# Side-chain preferences of a nanobody modelled against a glycerophosphodiester phosphodiesterase

The target was a glycerophosphodiester phosphodiesterase from a Chloroflexota bacterium.

Target sequence: MVSFYHPAIRKLREMEPRLQLGILEGARPLDPARMLREAGADVFSPHWGAMDRALVELVHSAGGAVGTWTVDDDTAVAWCKYCKPDSVFTNRPVEVGQALRS

Starting nanobody, numbered sequentially along the chain: QVKLEESGGGLVQAGGSLRLSCAASGSIDIINAMGWFRQAPGKEREFVADIRLDDGRTYYADSVKGRFTIYRDNYKNTVYLQMNSLKPEDTAVYYCNALSFSEAARYWGQGTQVTVSS

All structures and binding effects were predicted computationally, and none was measured.

## CDR2 and CDR3 around target His60 and Asp86

The first mutant was R52A/S100N/F101Y. In the binder's CDR2, Arg52 had rested against target His60, hydrogen-bonded to the Gly64 backbone and formed a salt bridge with Asp86. In CDR3, Ser100 had grazed target Gln20, and Phe101 had covered target Ala65 and Asp86. Predicted affinity was far lower than for the starting design, which remained the current lead. No reliable binding pose emerged, and the three effects could not be separated.

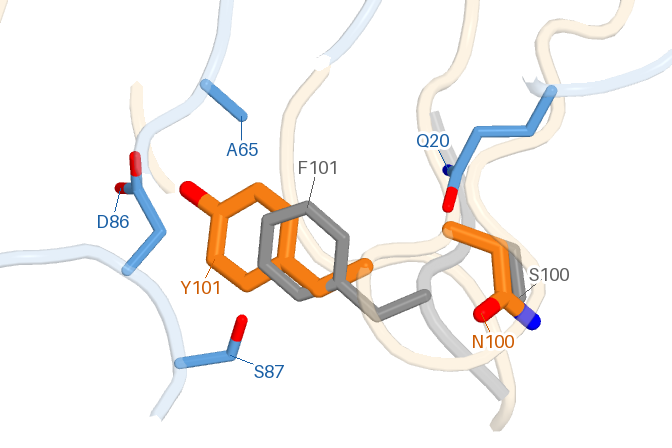
F101Y and S100N overlaid on the earlier pose near target Gln20, Ala65 and Asp86, with old side chains gray, new ones orange and target residues blue. The close-ups each come from a single predicted structure, whose polar contacts are dashed; the text goes by what most predictions agree on, which may be fewer bonds.

I30S/D50M altered two binder residues, in CDR1 and CDR2 respectively, that lacked steady target contacts. Predicted affinity was higher, and this mutant became the current lead. Ser30 still made no steady contact, whereas Met50 lay against target His60 and Gly63, suggesting that a flexible, nonpolar chain suited this patch better than a short carboxylate. Binder Ala104 also gained a backbone hydrogen bond to target Gln20. Binder Arg52 now hydrogen-bonded to target His60 instead of packing there and released Gly64, while binder Tyr59 lost its hydrogen bond to His60.

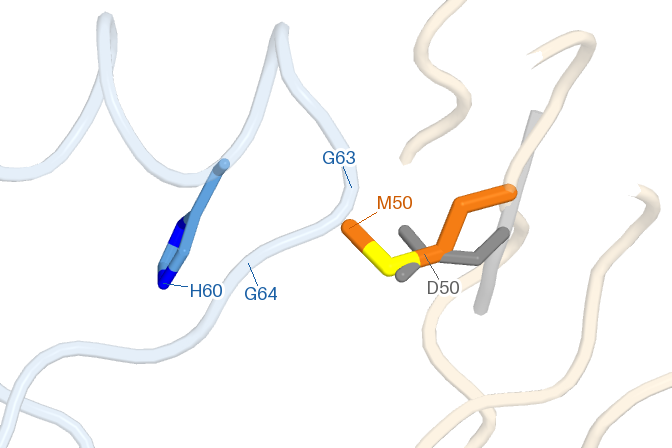
D50M beside target His60, Gly63 and Gly64.

M50L/Y59T/R106H replaced that methionine and two other contact residues. Binder Tyr59 had hydrogen-bonded to target Glu57 and leaned on His60 and Ser61. Binder Arg106 had paired with target Asp42, hydrogen-bonded to the Gly63 backbone and held Gln20 through its own backbone. The mutant had much lower predicted affinity and could not be placed with confidence, perhaps because the shorter side chains no longer reached these partners.

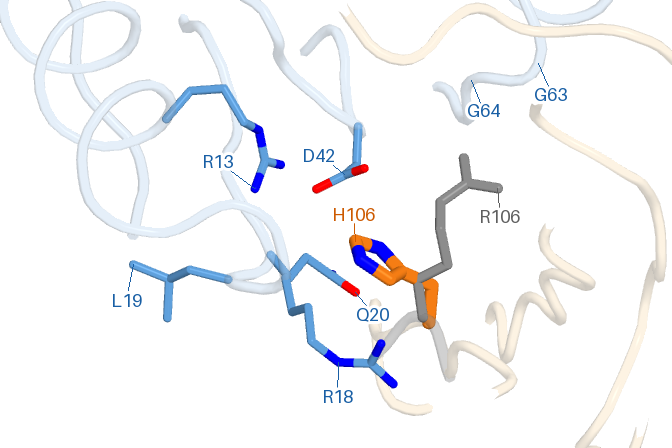
R106H overlaid on the earlier pose near target Gln20, Asp42 and Gly63.

L99V/F101L/A105T was confined to CDR3, where Leu99 had brushed target Ala65, Phe101 had covered target Ala65 and Asp86, and the Ala105 backbone had hydrogen-bonded to target Gln20. Predicted affinity was far lower, and the pose was uncertain. Shrinking two hydrophobic side chains may have removed too much packing surface.

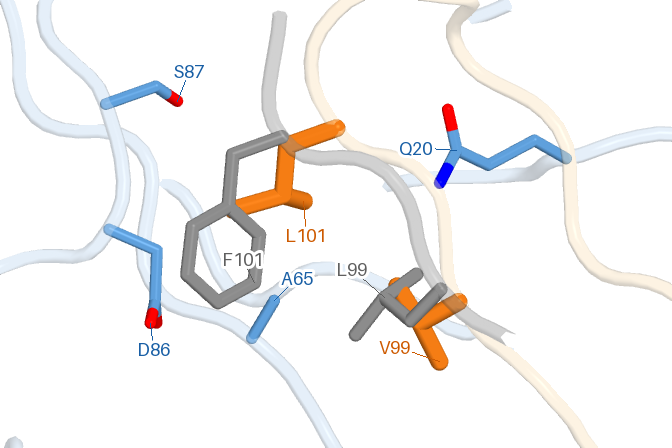
F101L and L99V near target Gln20, Ala65 and Asp86.

R52Y/F101V replaced the arginine bonded to target His60 and Asp86, along with the ring over Ala65 and Asp86. The pair lowered predicted affinity. Tyr52 packed against and hydrogen-bonded to both of the arginine's partners, while Val101 touched target Asp86 and Ser87 but not Ala65. Losing the ring or the charge may have outweighed new packing by binder Phe37 and Tyr59.

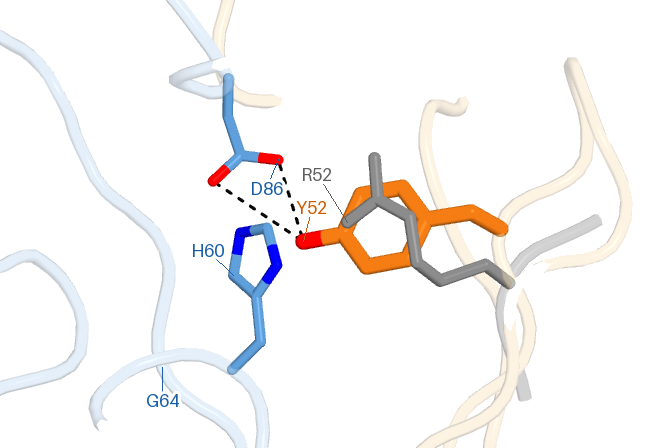
R52Y beside target His60, Gly64 and Asp86.

In R52D/A104P, the same arginine changed together with binder Ala104, whose backbone had bonded to target Gln20. Predicted affinity came out much lower, with no dependable pose. Aspartate could have repelled target Asp86, and proline, which lacks an amide hydrogen, could have disrupted CDR3 backbone bonding.

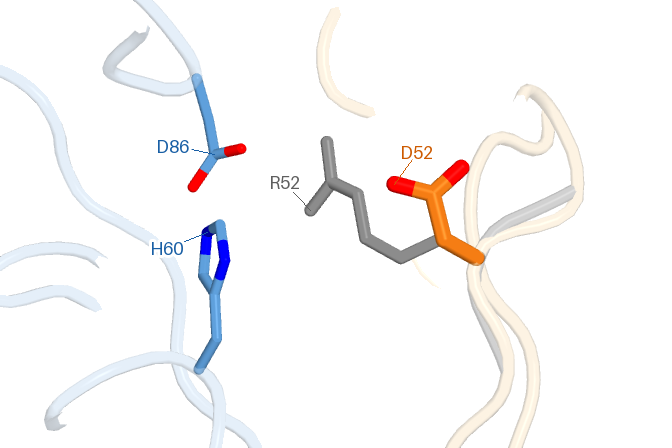
R52D overlaid on the earlier pose near target His60 and Asp86.

Y59F/F101S removed the hydroxyl from the tyrosine bonded to target Glu57, and the ring that covered target Ala65 and Asp86. The result was a far lower predicted affinity. The complex was not confidently modelled, and either loss could have been responsible.

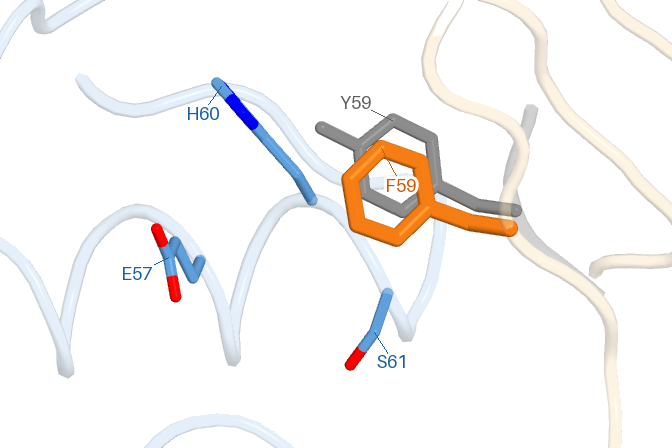
Y59F beside target Glu57, His60 and Ser61.

M50N changed only the binder methionine lying against target His60 and Gly63. Predicted affinity was lower. Asn50 scarcely reached either residue, and binder Ala104 lost its bond to target Gln20, although Phe101 gained contact with target Val43 and Ser87. This supported a preference for a longer, nonpolar side chain at position 50.

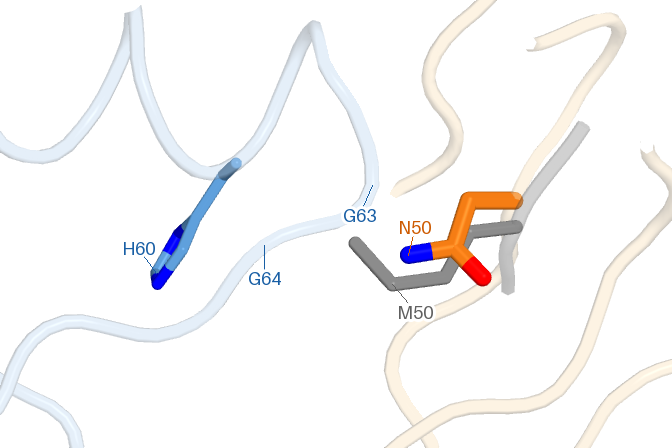
M50N beside target His60, Gly63 and Gly64.

## The surface from target Asp42 to Ala65

R52L/D55S/L99F replaced binder Arg52, bonded to target His60 and Asp86; binder Asp55, which had no steady contact; and binder Leu99, which grazed target Ala65. With higher predicted affinity, this mutant became the current lead. Phe99 spread over target Asp42, Val43, Gly64 and Ala65, while binder Tyr59 regained packing against target Glu57 and a hydrogen bond to His60. Leu52 only brushed His60, so the former salt bridge was dispensable in this combination. The broad aromatic contact plausibly drove the gain, although L99F was not tested alone.

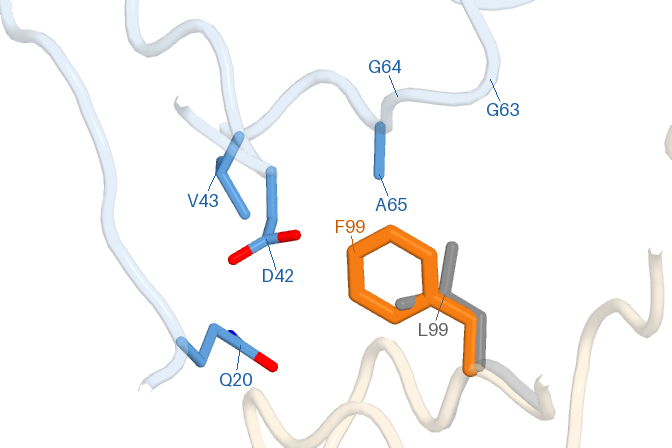
L99F among target Asp42, Val43, Gly64 and Ala65.

Y59R exchanged the binder tyrosine that lay along target Glu57, His60 and Ser61 and hydrogen-bonded to the first two. Predicted affinity was much lower, and no credible pose was found. Arginine could in principle have paired with Glu57, but this helical surface apparently favored a flat ring bearing a hydroxyl.

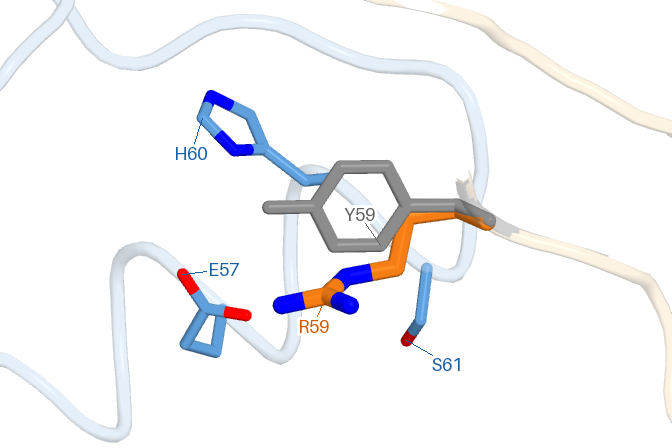
Y59R overlaid on the earlier pose near target Glu57, His60 and Ser61.

F99I replaced the ring spanning target Asp42, Val43, Gly64 and Ala65. This single mutation left predicted affinity far lower and the pose unresolved. Hydrophobicity alone seemed insufficient, probably because the smaller, branched isoleucine could not cover the same area.

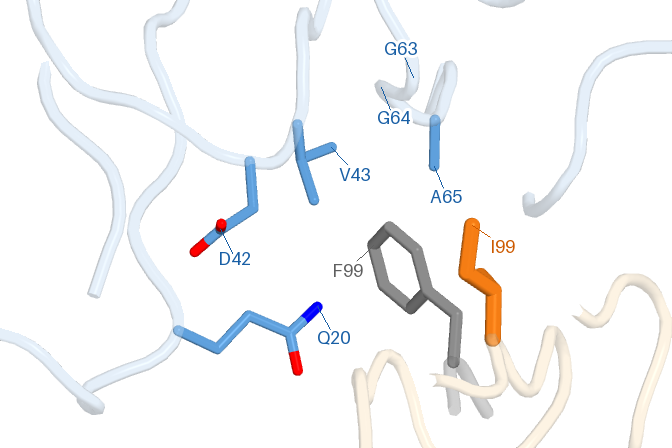
F99I among target Asp42, Val43, Gly64 and Ala65.

F101S, now made alone, changed the binder residue resting on target Ala65 and Asp86. Much lower predicted affinity followed, without a trustworthy pose. A small polar side chain presumably left that patch uncovered.

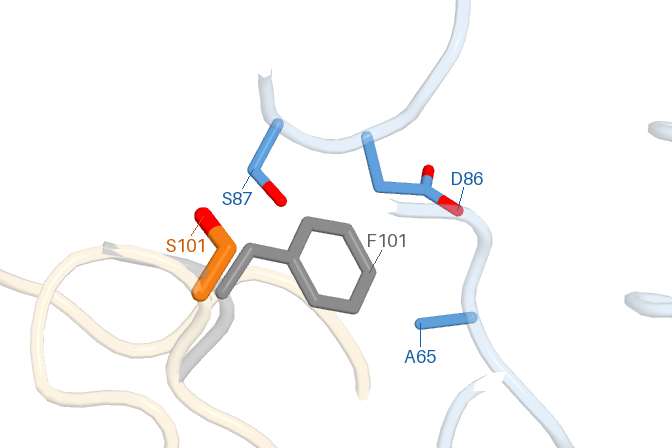
F101S overlaid on the earlier pose near target Ala65, Asp86 and Ser87.

## CDR3 along target Gln20 and neighboring contacts

A104P/R106F altered two binder residues whose backbones bonded to target Gln20, the arginine also engaging target Asp42 and Gly63. Predicted affinity was far lower, and the binder had no well-defined placement. Proline may have distorted the loop, while phenylalanine could not have supplied the salt bridge.

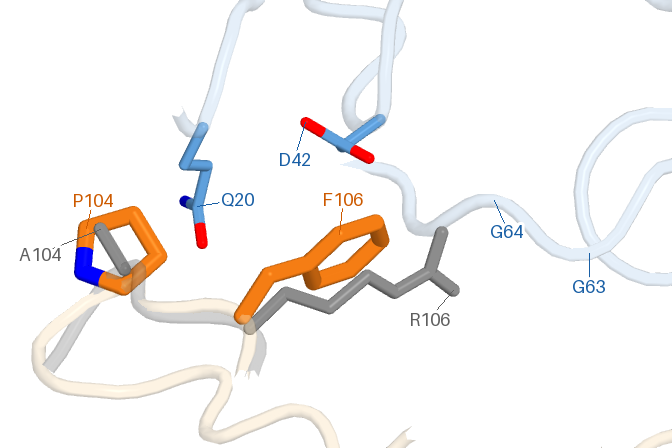
R106F and A104P overlaid on the earlier pose near target Gln20, Asp42 and Gly63.

A105I enlarged the intervening binder residue, whose backbone had also hydrogen-bonded to target Gln20. Predicted affinity was higher, making this mutant the current lead. Ile105 only grazed Gln20, and binder Phe99 lost contact with target Val43, so the contacts did not explain the gain.

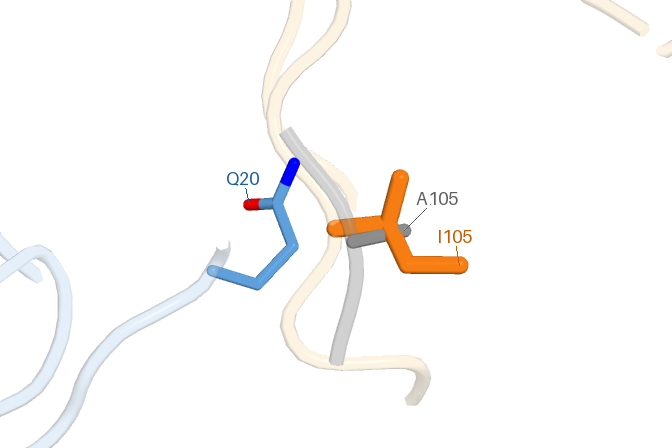
A105I beside target Gln20.

R106G removed the binder side chain that paired with target Asp42 and bonded to the Gly63 backbone. It gave a much lower predicted affinity and no reliable pose. Loss of these polar anchors was the likely cause, possibly compounded by the flexibility of glycine.

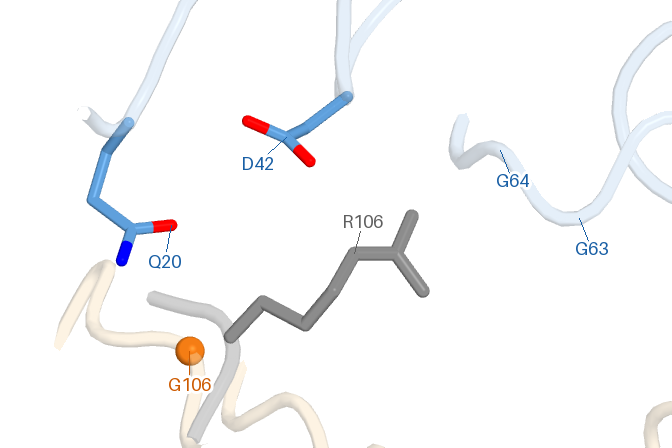
R106G overlaid on the earlier pose near target Gln20, Asp42 and Gly63.

L52K/F99V/F101Y changed the leucine brushing target His60 and both phenylalanines, which together covered target Asp42, Gly64, Ala65 and Asp86. Predicted affinity was far lower, with the binding geometry uncertain. Valine may have shared the shortcoming of isoleucine at position 99, but the other mutations could also have contributed.

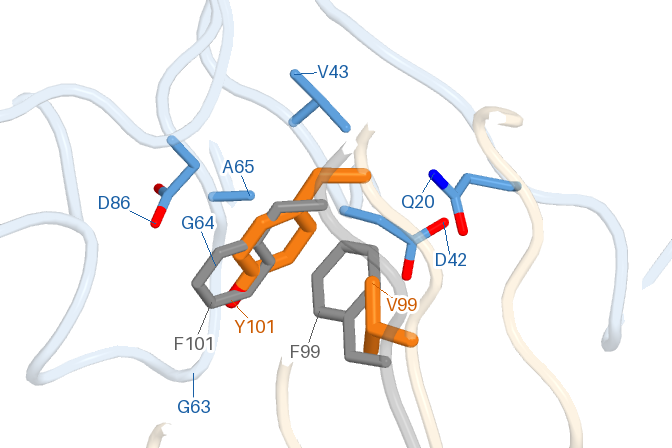
F101Y and F99V near target Asp42, Gly64, Ala65 and Asp86.

R57K/F101M/I105P replaced binder Arg57, which formed a salt bridge with target Glu57, together with the ring over target Ala65 and Asp86 and the isoleucine grazing target Gln20. The combination had much lower predicted affinity and yielded no convincing pose. A shorter basic side chain, a missing ring and a constrained backbone were all possible causes.

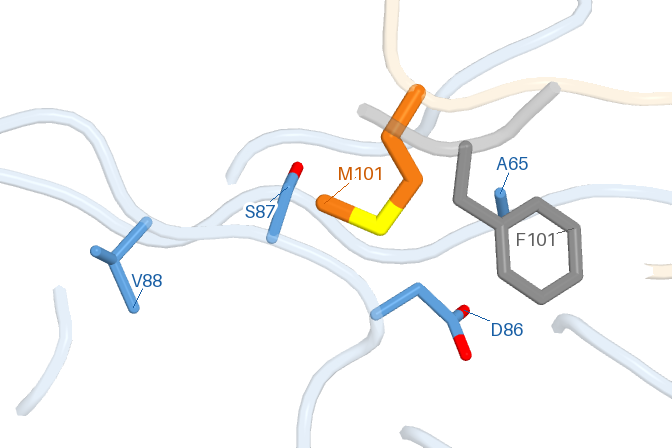
F101M overlaid on the earlier pose near target Ala65, Asp86 and Ser87.

## The interface as a whole

The best design carried I30S/D50M/R52L/D55S/L99F/A105I. Its interface was confidently modelled, and its predicted affinity was far higher than that of the starting nanobody.

Final sequence: QVKLEESGGGLVQAGGSLRLSCAASGSIDSINAMGWFRQAPGKEREFVAMILLDSGRTYYADSVKGRFTIYRDNYKNTVYLQMNSLKPEDTAVYYCNAFSFSEAIRYWGQGTQVTVSS

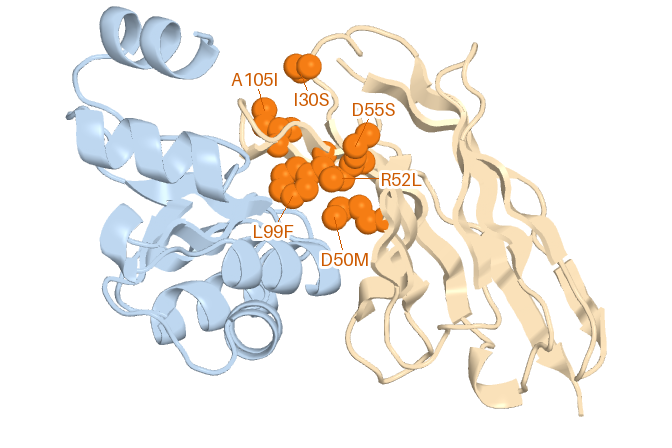
The final complex, with the target pale blue, the binder pale orange and side chains differing from the start as orange spheres.

The predictions favored broad packing surfaces combined with polar anchors. On the binder, these were a long nonpolar Met50 against target His60 and Gly63, a hydrogen-bonding Tyr59 ring along the target helix, aromatic Phe99 and Phe101 around target Ala65, and a positive Arg106 reaching target Asp42. Ile105 was preferred to alanine for unclear reasons, and position 52 did not require a charge. Binder Arg57 and framework residues Glu44, Arg45, Phe47, Trp108 and Gly109 also made contacts, but were never varied alone.

Single mutations argued against a short polar residue at binder position 50, arginine at 59, isoleucine at 99, serine at 101 and glycine at 106. Prolines at 104 or 105 and aspartate at 52 also accompanied far lower predicted affinity, although they were examined only in combinations.